# Shaping a minibinder against ApaG

A tyrosine, able both to pack with its ring and to hydrogen-bond through its hydroxyl, marks this site on the bacterial Co2+/Mg2+ efflux protein ApaG. Every structure and binding outcome here is computed from models of the complex rather than measured.

Target: MVRIQVFPEYIPEQSSPEVSRFSFTYRVIITNLGMAKVKLLSRHWLIINAEGDQERVDGPGVVGYTPELEAGESFEYSSHCPINTNWGTMEGSYTMMREDGSKFEANIERFYLVSDEVLA

Starting 84-residue minibinder: QVIFNSSSNPEVAIESLIELIEALLEAAKEKKDPAKAYRVLKIAEKMVKFEMKRAKDDPELRKELKKLLKRLKKRFSKAIKDMQ

Backbone model:
């Protein structure tokens, strides 16, 4: 069992609302709550803006790493997500691998990206 | 910026959306600006409708989201009147 916690933050200094650019960082904490070692192989993101437009991002690892997590270990990283509306969502999964080579998806439940501009 | 994604339980997703919308309403009330409160209501309505589209195969969740939408309209209408 893998726990995923995500902490998004709006970055006004990297945003340009006048040209519909809204930039966010998100910090991710991935914790192995299981008894056996697991390895993160790939990330799979679905980004949906306030108008329902979708973007998919798939790639190996996270920020250049394919971390292996022993039981109880955590891995933390941050990344960026620009969107073209003043709010949107992200959701997805990480493909994880067990010691025997079998794979499973660690789900990332939908979270909201909400800029300060929603109150402008 | 509070997030809710430590669970895949649909009830947790609705509770997290409610918390987000309440935080937006409170921020609008601090501004004492009825036009901003109305804009926040329109955004909150879009968020709930977005979740309703994602819940098309879950009639119980859609029913709860419809109830939430009605309560939001009442809450924001009262808050806007109280600013004037």
């Amino acid at each position: 069992m893998v726990r995923i916690q995500v902490f998004p933050e709006y970055i006004p200094e990297q945003s340009s609302p006048e040209v519909s650019r809204f930039s966010f960082t998100y910090r991710v904490i991935i914790t192995n709550l299981g008894m056996a070692k697991v390895k993160l192989l790939s990330r799979h993101w679905l980004i949906i803006n306030a108008e329902g437009d979708q973007e998919r991002v798939d790639g190996p690892g996270v920020v250049g790493y394919t971390p292996e997590l022993e039981a109880g270990e955590s891995f933390e990283y941050s990344s960026h997500c620009p969107i073209n509306t003043n709010w949107g969502t992200m959701e997805g999964s990480y493909t994880m691998m067990r010691e025997d080579g079998s794979k499973f998806e660690a789900n990332i439940e939908r979270f909201y990206l909400v800029s300060d501009e929603v109150l402008a | 910026q509070v997030i809710f994604n430590s669970s895949s339980n649909p009830e947790v997703a609705i509770e997290s959306l409610i918390e987000l919308i309440e935080a937006l309403l409170e921020a609008a009330k601090e501004k004492k600006d009825p036009a901003k409160a109305y804009r926040v209501l329109k955004i909150a309505e879009k968020m709930v409708k977005f979740e309703m589209k994602r819940a098309k195969d879950d009639p119980e969740l859609r029913k709860e989201l419809k109830k939430l939408l009605k309560r939001l309209k009442k809450r924001f209408s009262k808050a806007i009147k109280d600013m004037q």

Each step makes two swaps in the binder and is compared with the reference, the best design so far. Swaps carry forward only when they yield a new reference.

## Leucine 17 to isoleucine, phenylalanine 50 to serine

What follows from one swap in each of the first two helices? Predicted affinity falls. Ile17 still packs against target Tyr112, but Ser50 loses the phenylalanine's contacts with target Ile48, Trp87, Thr89 and Arg110. Serine is probably too small and polar to cover that patch.

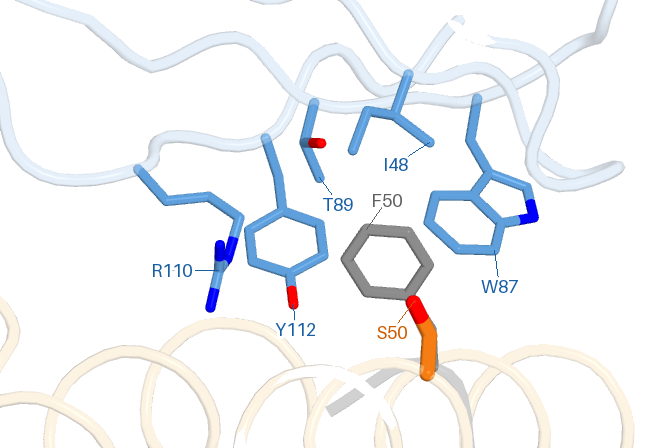
Phenylalanine 50 to serine, old side chain gray and new orange, with target Ile48, Trp87, Thr89, Arg110 and Tyr112 in blue. Dashes in these pictures mark polar contacts in a single prediction; a bond that most other predictions lack is treated as absent in the text.

## Phenylalanine 50 to tyrosine, arginine 54 to lysine

How do these close relatives fare in helix 2? They are predicted to destabilize the complex. The binder shifts, and Tyr50 retains only target Arg110, perhaps because its hydroxyl suits the patch poorly. Lys54 loses the salt bridge to target Glu91 while keeping a positive charge near Arg110.

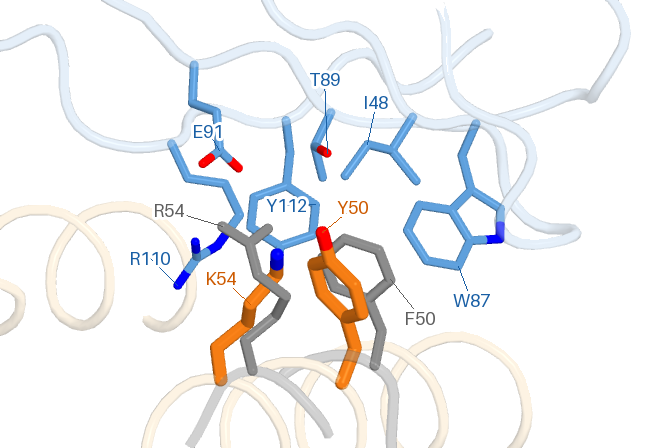
Phenylalanine 50 to tyrosine and arginine 54 to lysine, with target Ile48, Trp87, Thr89, Glu91, Arg110 and Tyr112.

## Isoleucine 3 to aspartate, alanine 27 to leucine

What about charge in the opening loop and bulk in helix 1? Predicted affinity barely moves. Asp3 leaves target Pro8, while Leu27 packs on target Leu119 as alanine did. In the shifted pose, binder Lys36 gains a hydrogen bond to that leucine's backbone and binder Lys46 loses its salt bridge, changes that may offset each other.

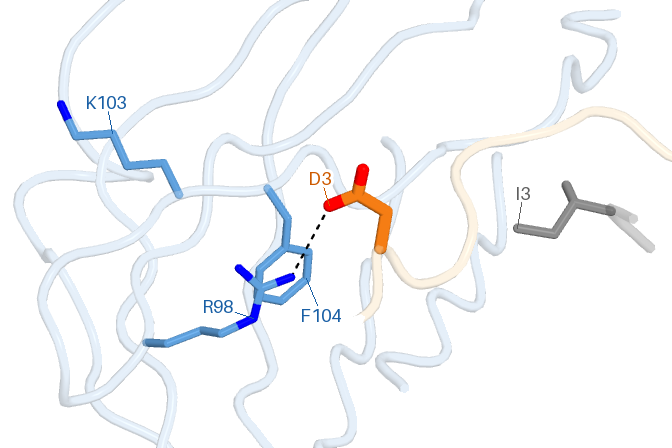
Isoleucine 3 to aspartate, old binder overlaid on the new pose, with target Arg98, Lys103 and Phe104.

## Isoleucine 43 to tyrosine, glutamate 51 to glutamine

How does helix 2 respond to an added ring and a neutralized acid? This is expected to be a far weaker binder, with no reliable pose. In the reference, Ile43 packs against target Trp87 and Val118, while binder Glu51 forms a salt bridge with target Arg110 and a hydrogen bond with Tyr112. Crowding or the lost charge could be responsible.

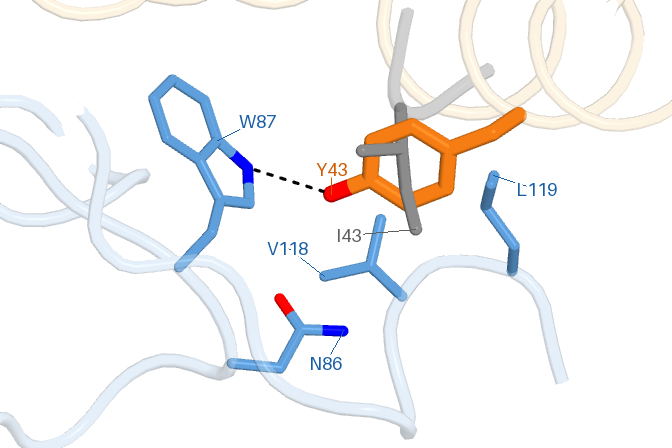
Isoleucine 43 to tyrosine, with target Asn86, Trp87, Val118 and Leu119.

## Isoleucine 3 to alanine, serine 7 to asparagine

What happens when both swaps fall in the opening loop? Predicted affinity holds about steady, although the pose moves. Ala3 gives up target Pro8, and Asn7 only grazes target Glu109, like the serine. The Pro8 contact again looks dispensable.

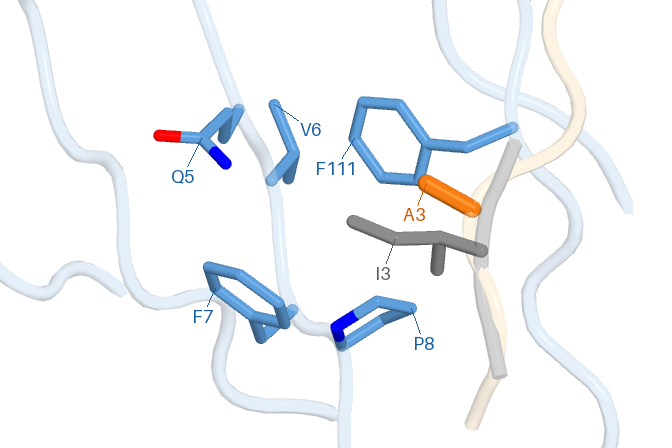
Isoleucine 3 to alanine, with target Gln5, Val6, Phe7, Pro8 and Phe111.

## Leucine 20 to alanine, lysine 31 to leucine

What comes of redistributing hydrophobic bulk along helix 1? The swaps are predicted to stabilize the complex, and this design becomes the reference. Ala20 keeps target Tyr112 but releases Val114, while Leu31 reaches target Leu119, where lysine had no lasting contact.

As the binder shifts, its Val12 meets target Glu109, its Val40 meets Leu119, and its Ser16 hydrogen-bonds to the Arg110 backbone. Binder Arg39 loses its bond to the target's Ala120 backbone. A smaller residue may let the helix settle while the leucine holds its end, but neither swap is tested alone.

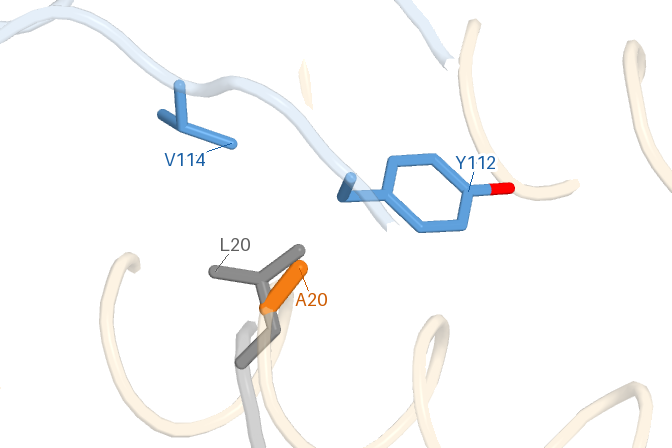
Leucine 20 to alanine, with target Tyr112 and Val114.

## Isoleucine 3 to phenylalanine, serine 16 to proline

What do rings do in the loop and helix 1? Predicted affinity falls sharply. Phe3 finds target Met1, but Pro16 cannot donate serine's hydrogen bond to the target's Arg110 backbone and may distort the helix. The pose shifts, costing binder Val12 and Val40 their packing and Lys46 its salt bridge.

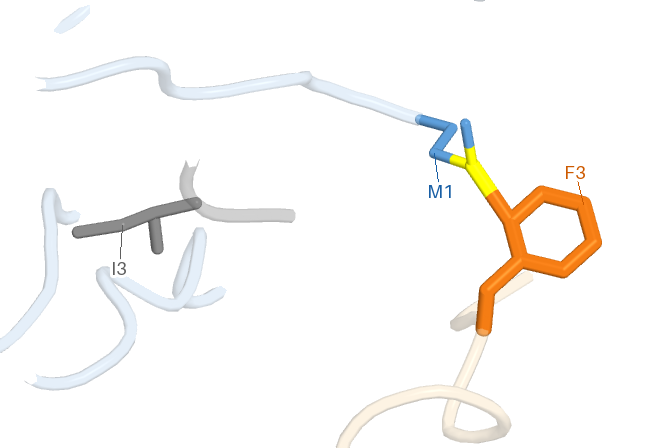
Isoleucine 3 to phenylalanine, old binder overlaid on the new pose, with target Met1.

## Serine 16 to threonine, arginine 39 to tyrosine

How does an extra methyl in helix 1 combine with a ring in helix 2? The pair is predicted to destabilize the complex greatly. Thr16 preserves the backbone hydrogen bond, and Tyr39 merely brushes target Asn86 and Val118 instead of Ala120. Binder Lys46 loses both target Glu51 and Trp87, which may matter, but the swapped residues' own contacts explain little.

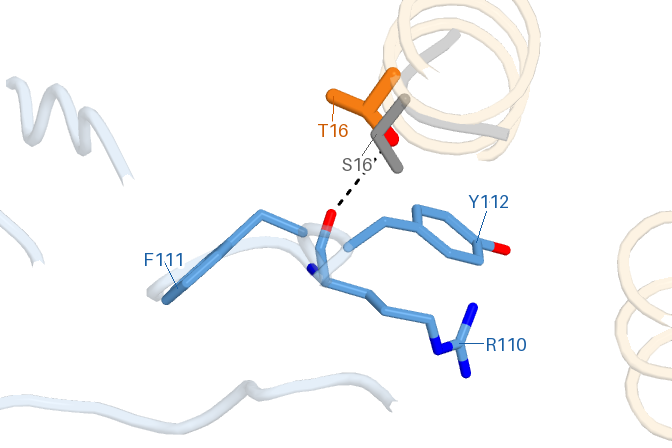
Serine 16 to threonine, with target Arg110, Phe111 and Tyr112.

## Alanine 20 to glutamate, lysine 46 to arginine

What is the effect of an acid in helix 1 and a different base in helix 2? A weaker binder is expected. Glu20 reaches target Val114 as well as Tyr112, but puts charge against a largely nonpolar surface. Arg46 keeps the hydrogen bond to the target's Ala50 backbone, yet loses lysine's salt bridge to target Glu51 and its packing on Trp87.

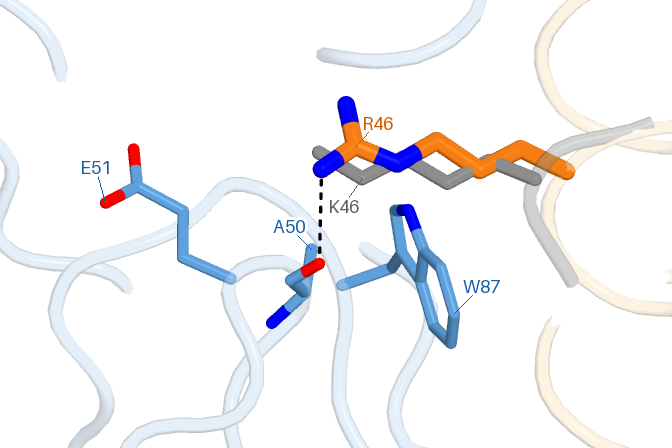
Lysine 46 to arginine, with target Ala50, Glu51 and Trp87.

## Isoleucine 3 to leucine, leucine 24 to tyrosine

Where do an isomer in the loop and an aromatic in helix 1 lead? Predicted affinity falls steeply. Leu3 remains peripheral. Tyr24, replacing a lightly touching leucine, packs on target Val114, Val118 and Leu119 and hydrogen-bonds to the Val114 and Ser115 backbone. However, binder Ser16 loses its hydrogen bond, Ala20 its packing and Lys46 its salt bridge, suggesting that the ring wedges the helix away.

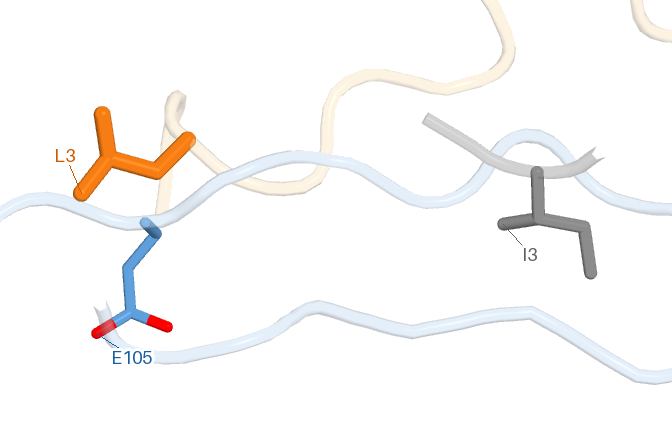
Isoleucine 3 to leucine, old binder overlaid on the new pose, with target Glu105.

## Leucine 17 to glutamine, alanine 20 to glutamine

How does helix 1 take two amides? They are predicted to destabilize the complex severely, and no dependable pose emerges. Both original residues pack on target Tyr112, so polar replacements probably spoil the nonpolar face that receives its ring.

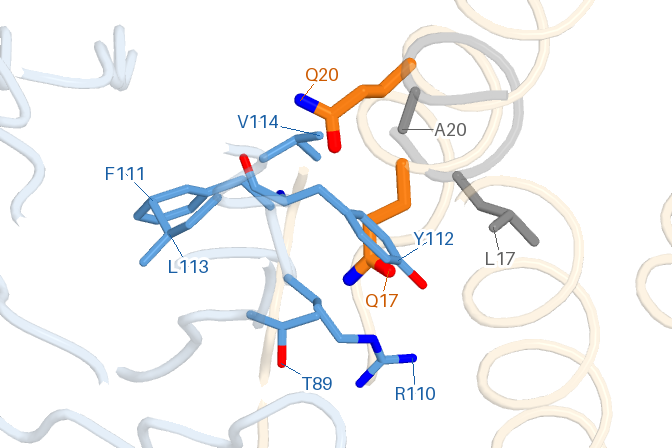
Leucine 17 and alanine 20 to glutamine, overlaid on the earlier pose, with target Arg110, Phe111, Tyr112 and Val114.

## Serine 6 to threonine, glutamate 51 to aspartate

What results from a branched loop residue and a shorter acid in helix 2? This design is expected to be a much weaker binder. Thr6 loses a faint touch on target Asn107. Asp51 still bonds with target Arg110 and Tyr112, but no longer packs on the tyrosine. Its shorter reach may strain the fit, since binder Val12 also leaves target Glu109 and binder Phe50 leaves Thr89.

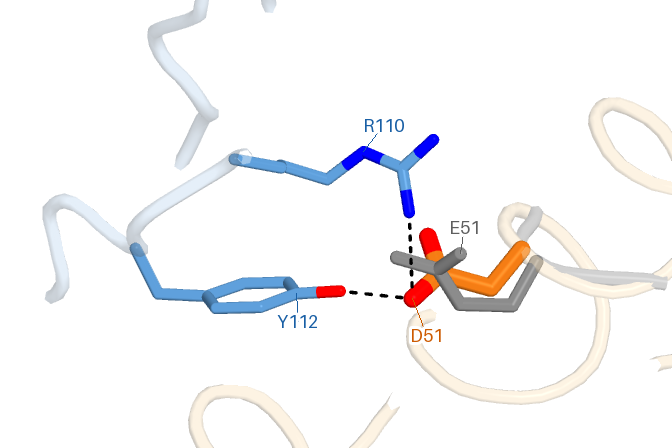
Glutamate 51 to aspartate, with target Arg110 and Tyr112.

## Alanine 27 to glycine, arginine 54 to methionine

What happens when helix 1 sheds a methyl and helix 2 a charge? Predicted affinity rises, making this the new reference. Gly27 only skims target Leu119, where alanine packed. Met54 gives up the salt bridge to target Glu91 but still packs on Arg110, which binder Phe50 now contacts too. Relief of repulsion between two arginines plausibly helps, though the glycine's share is unknown.

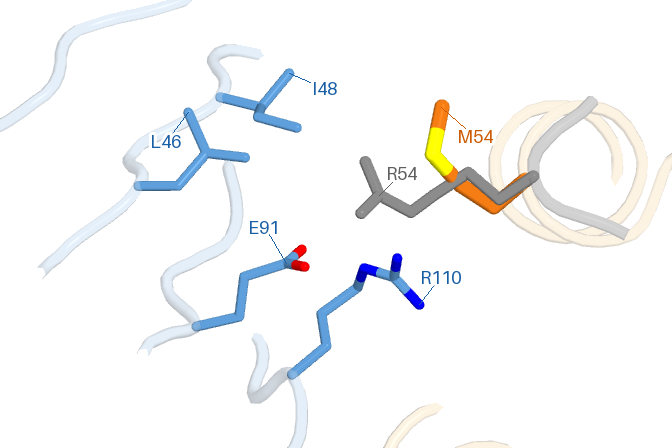
Arginine 54 to methionine, with target Leu46, Ile48, Glu91 and Arg110.

## Glutamine 1 to tyrosine, alanine 20 to methionine

How do larger residues fare at the chain's start and in helix 1? Predicted affinity falls a long way. Tyr1 trades a glancing contact with target Pro8 for one with Phe7. Met20 adds target Val114 to Tyr112, as leucine and glutamate did. All three occur in designs predicted weaker than their alanine counterparts, hinting that space here is tight.

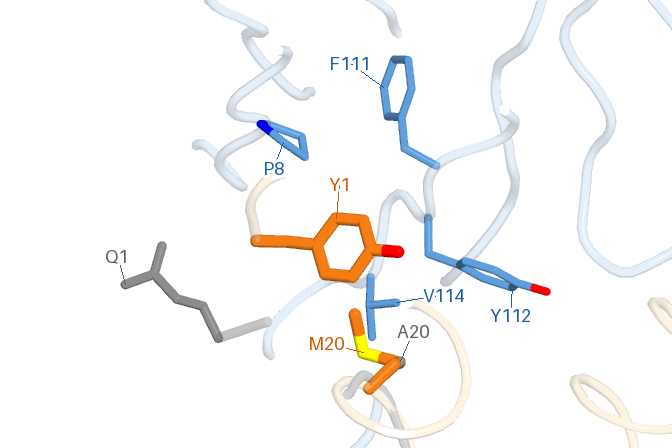
Glutamine 1 to tyrosine and alanine 20 to methionine, old binder overlaid on the new pose, with target Pro8, Phe111, Tyr112 and Val114.

## Serine 16 to aspartate, leucine 24 to valine

What do an acid and a shorter hydrophobe do in helix 1? They are predicted to destabilize the complex substantially. Ser16 packs on target Phe111 in this reference, whereas Asp16 sits near target Glu109, which likely repels it. Val24 keeps target Val118 and adds Leu119, but binder Leu31 loses Leu119, and binder Lys46 loses target Ala50 and Trp87.

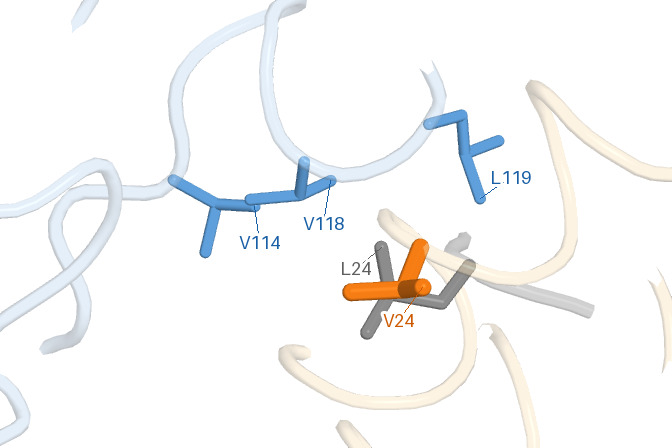
Leucine 24 to valine, with target Val114, Val118 and Leu119.

## Serine 16 to glycine, lysine 73 to arginine

What follows from trimming helix 1 and exchanging bases in helix 3? Predicted affinity falls. Neither residue at 73 holds a target contact, which points toward Gly16. It loses target Phe111, hardly reaches Arg110 and Tyr112, and may loosen the helix.

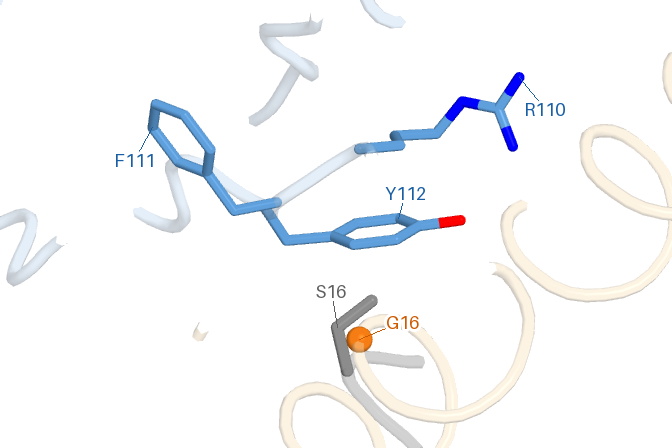
Serine 16 to glycine, with target Arg110, Phe111 and Tyr112.

## Alanine 23 to methionine, lysine 36 to arginine

How do longer side chains in the first two helices compare? Predicted affinity is essentially unchanged. Met23 gains target Val114, and Arg36 exchanges packing on target Ala120 for a hydrogen bond to the Leu119 backbone. Binder Leu31 loses Leu119, perhaps cancelling the gains.

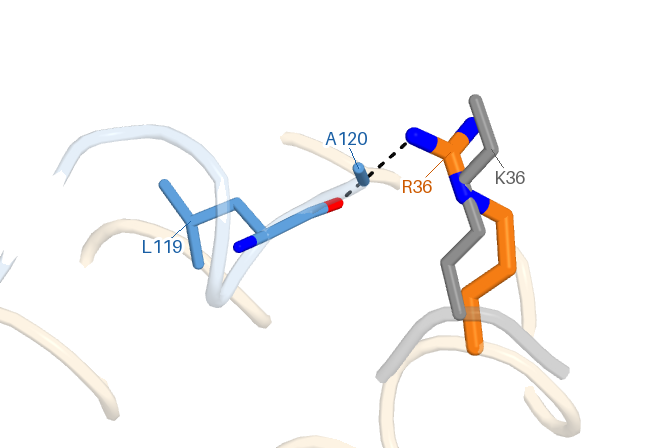
Lysine 36 to arginine, with target Leu119 and Ala120.

## What ApaG wants from a binder

The best design carries leucine 20 to alanine, alanine 27 to glycine, lysine 31 to leucine and arginine 54 to methionine. It is expected to be a far stronger binder than the start, and its interface is modelled with confidence.

Final sequence: QVIFNSSSNPEVAIESLIEAIEALLEGAKELKDPAKAYRVLKIAEKMVKFEMKMAKDDPELRKELKKLLKRLKKRFSKAIKDMQ

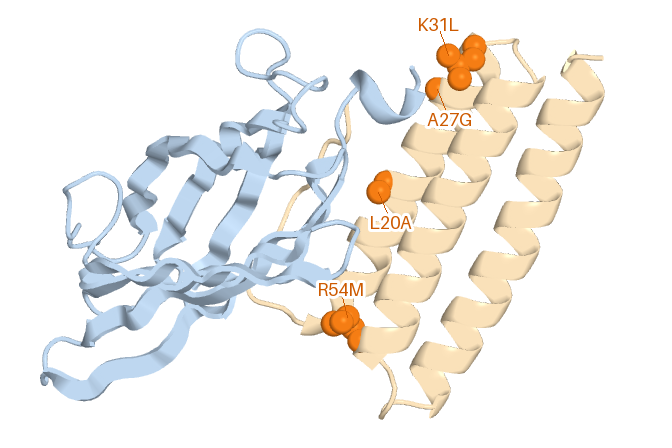
The final complex, target pale blue and binder pale orange, with side chains that differ from the start as orange spheres.

The predictions favor a nonpolar face against target Tyr112, built from binder Leu17, Met47 and a small Ala20, with serine nearby at 16. They favor binder Phe50 across target Ile48, Trp87, Thr89 and Arg110, with uncharged Met54 beside the arginine. Aliphatic binder residues cover the target's short helix: Leu24 and Ile43 on Val118, Leu31 and Val40 on Leu119.

The preferred charges are specific: a full-length glutamate at binder position 51 for target Arg110 and Tyr112, and lysine at 46 for target Glu51. Binder position 3 appears to contribute little.

Since the swaps come in pairs, the cautions are inferences. The predictions argue against bulk at binder position 20, polar groups at 17 and 20, tyrosine at 24 or 43, and replacing Ser16 or Phe50. They also discourage gaining contacts at the expense of those already holding the helices in place.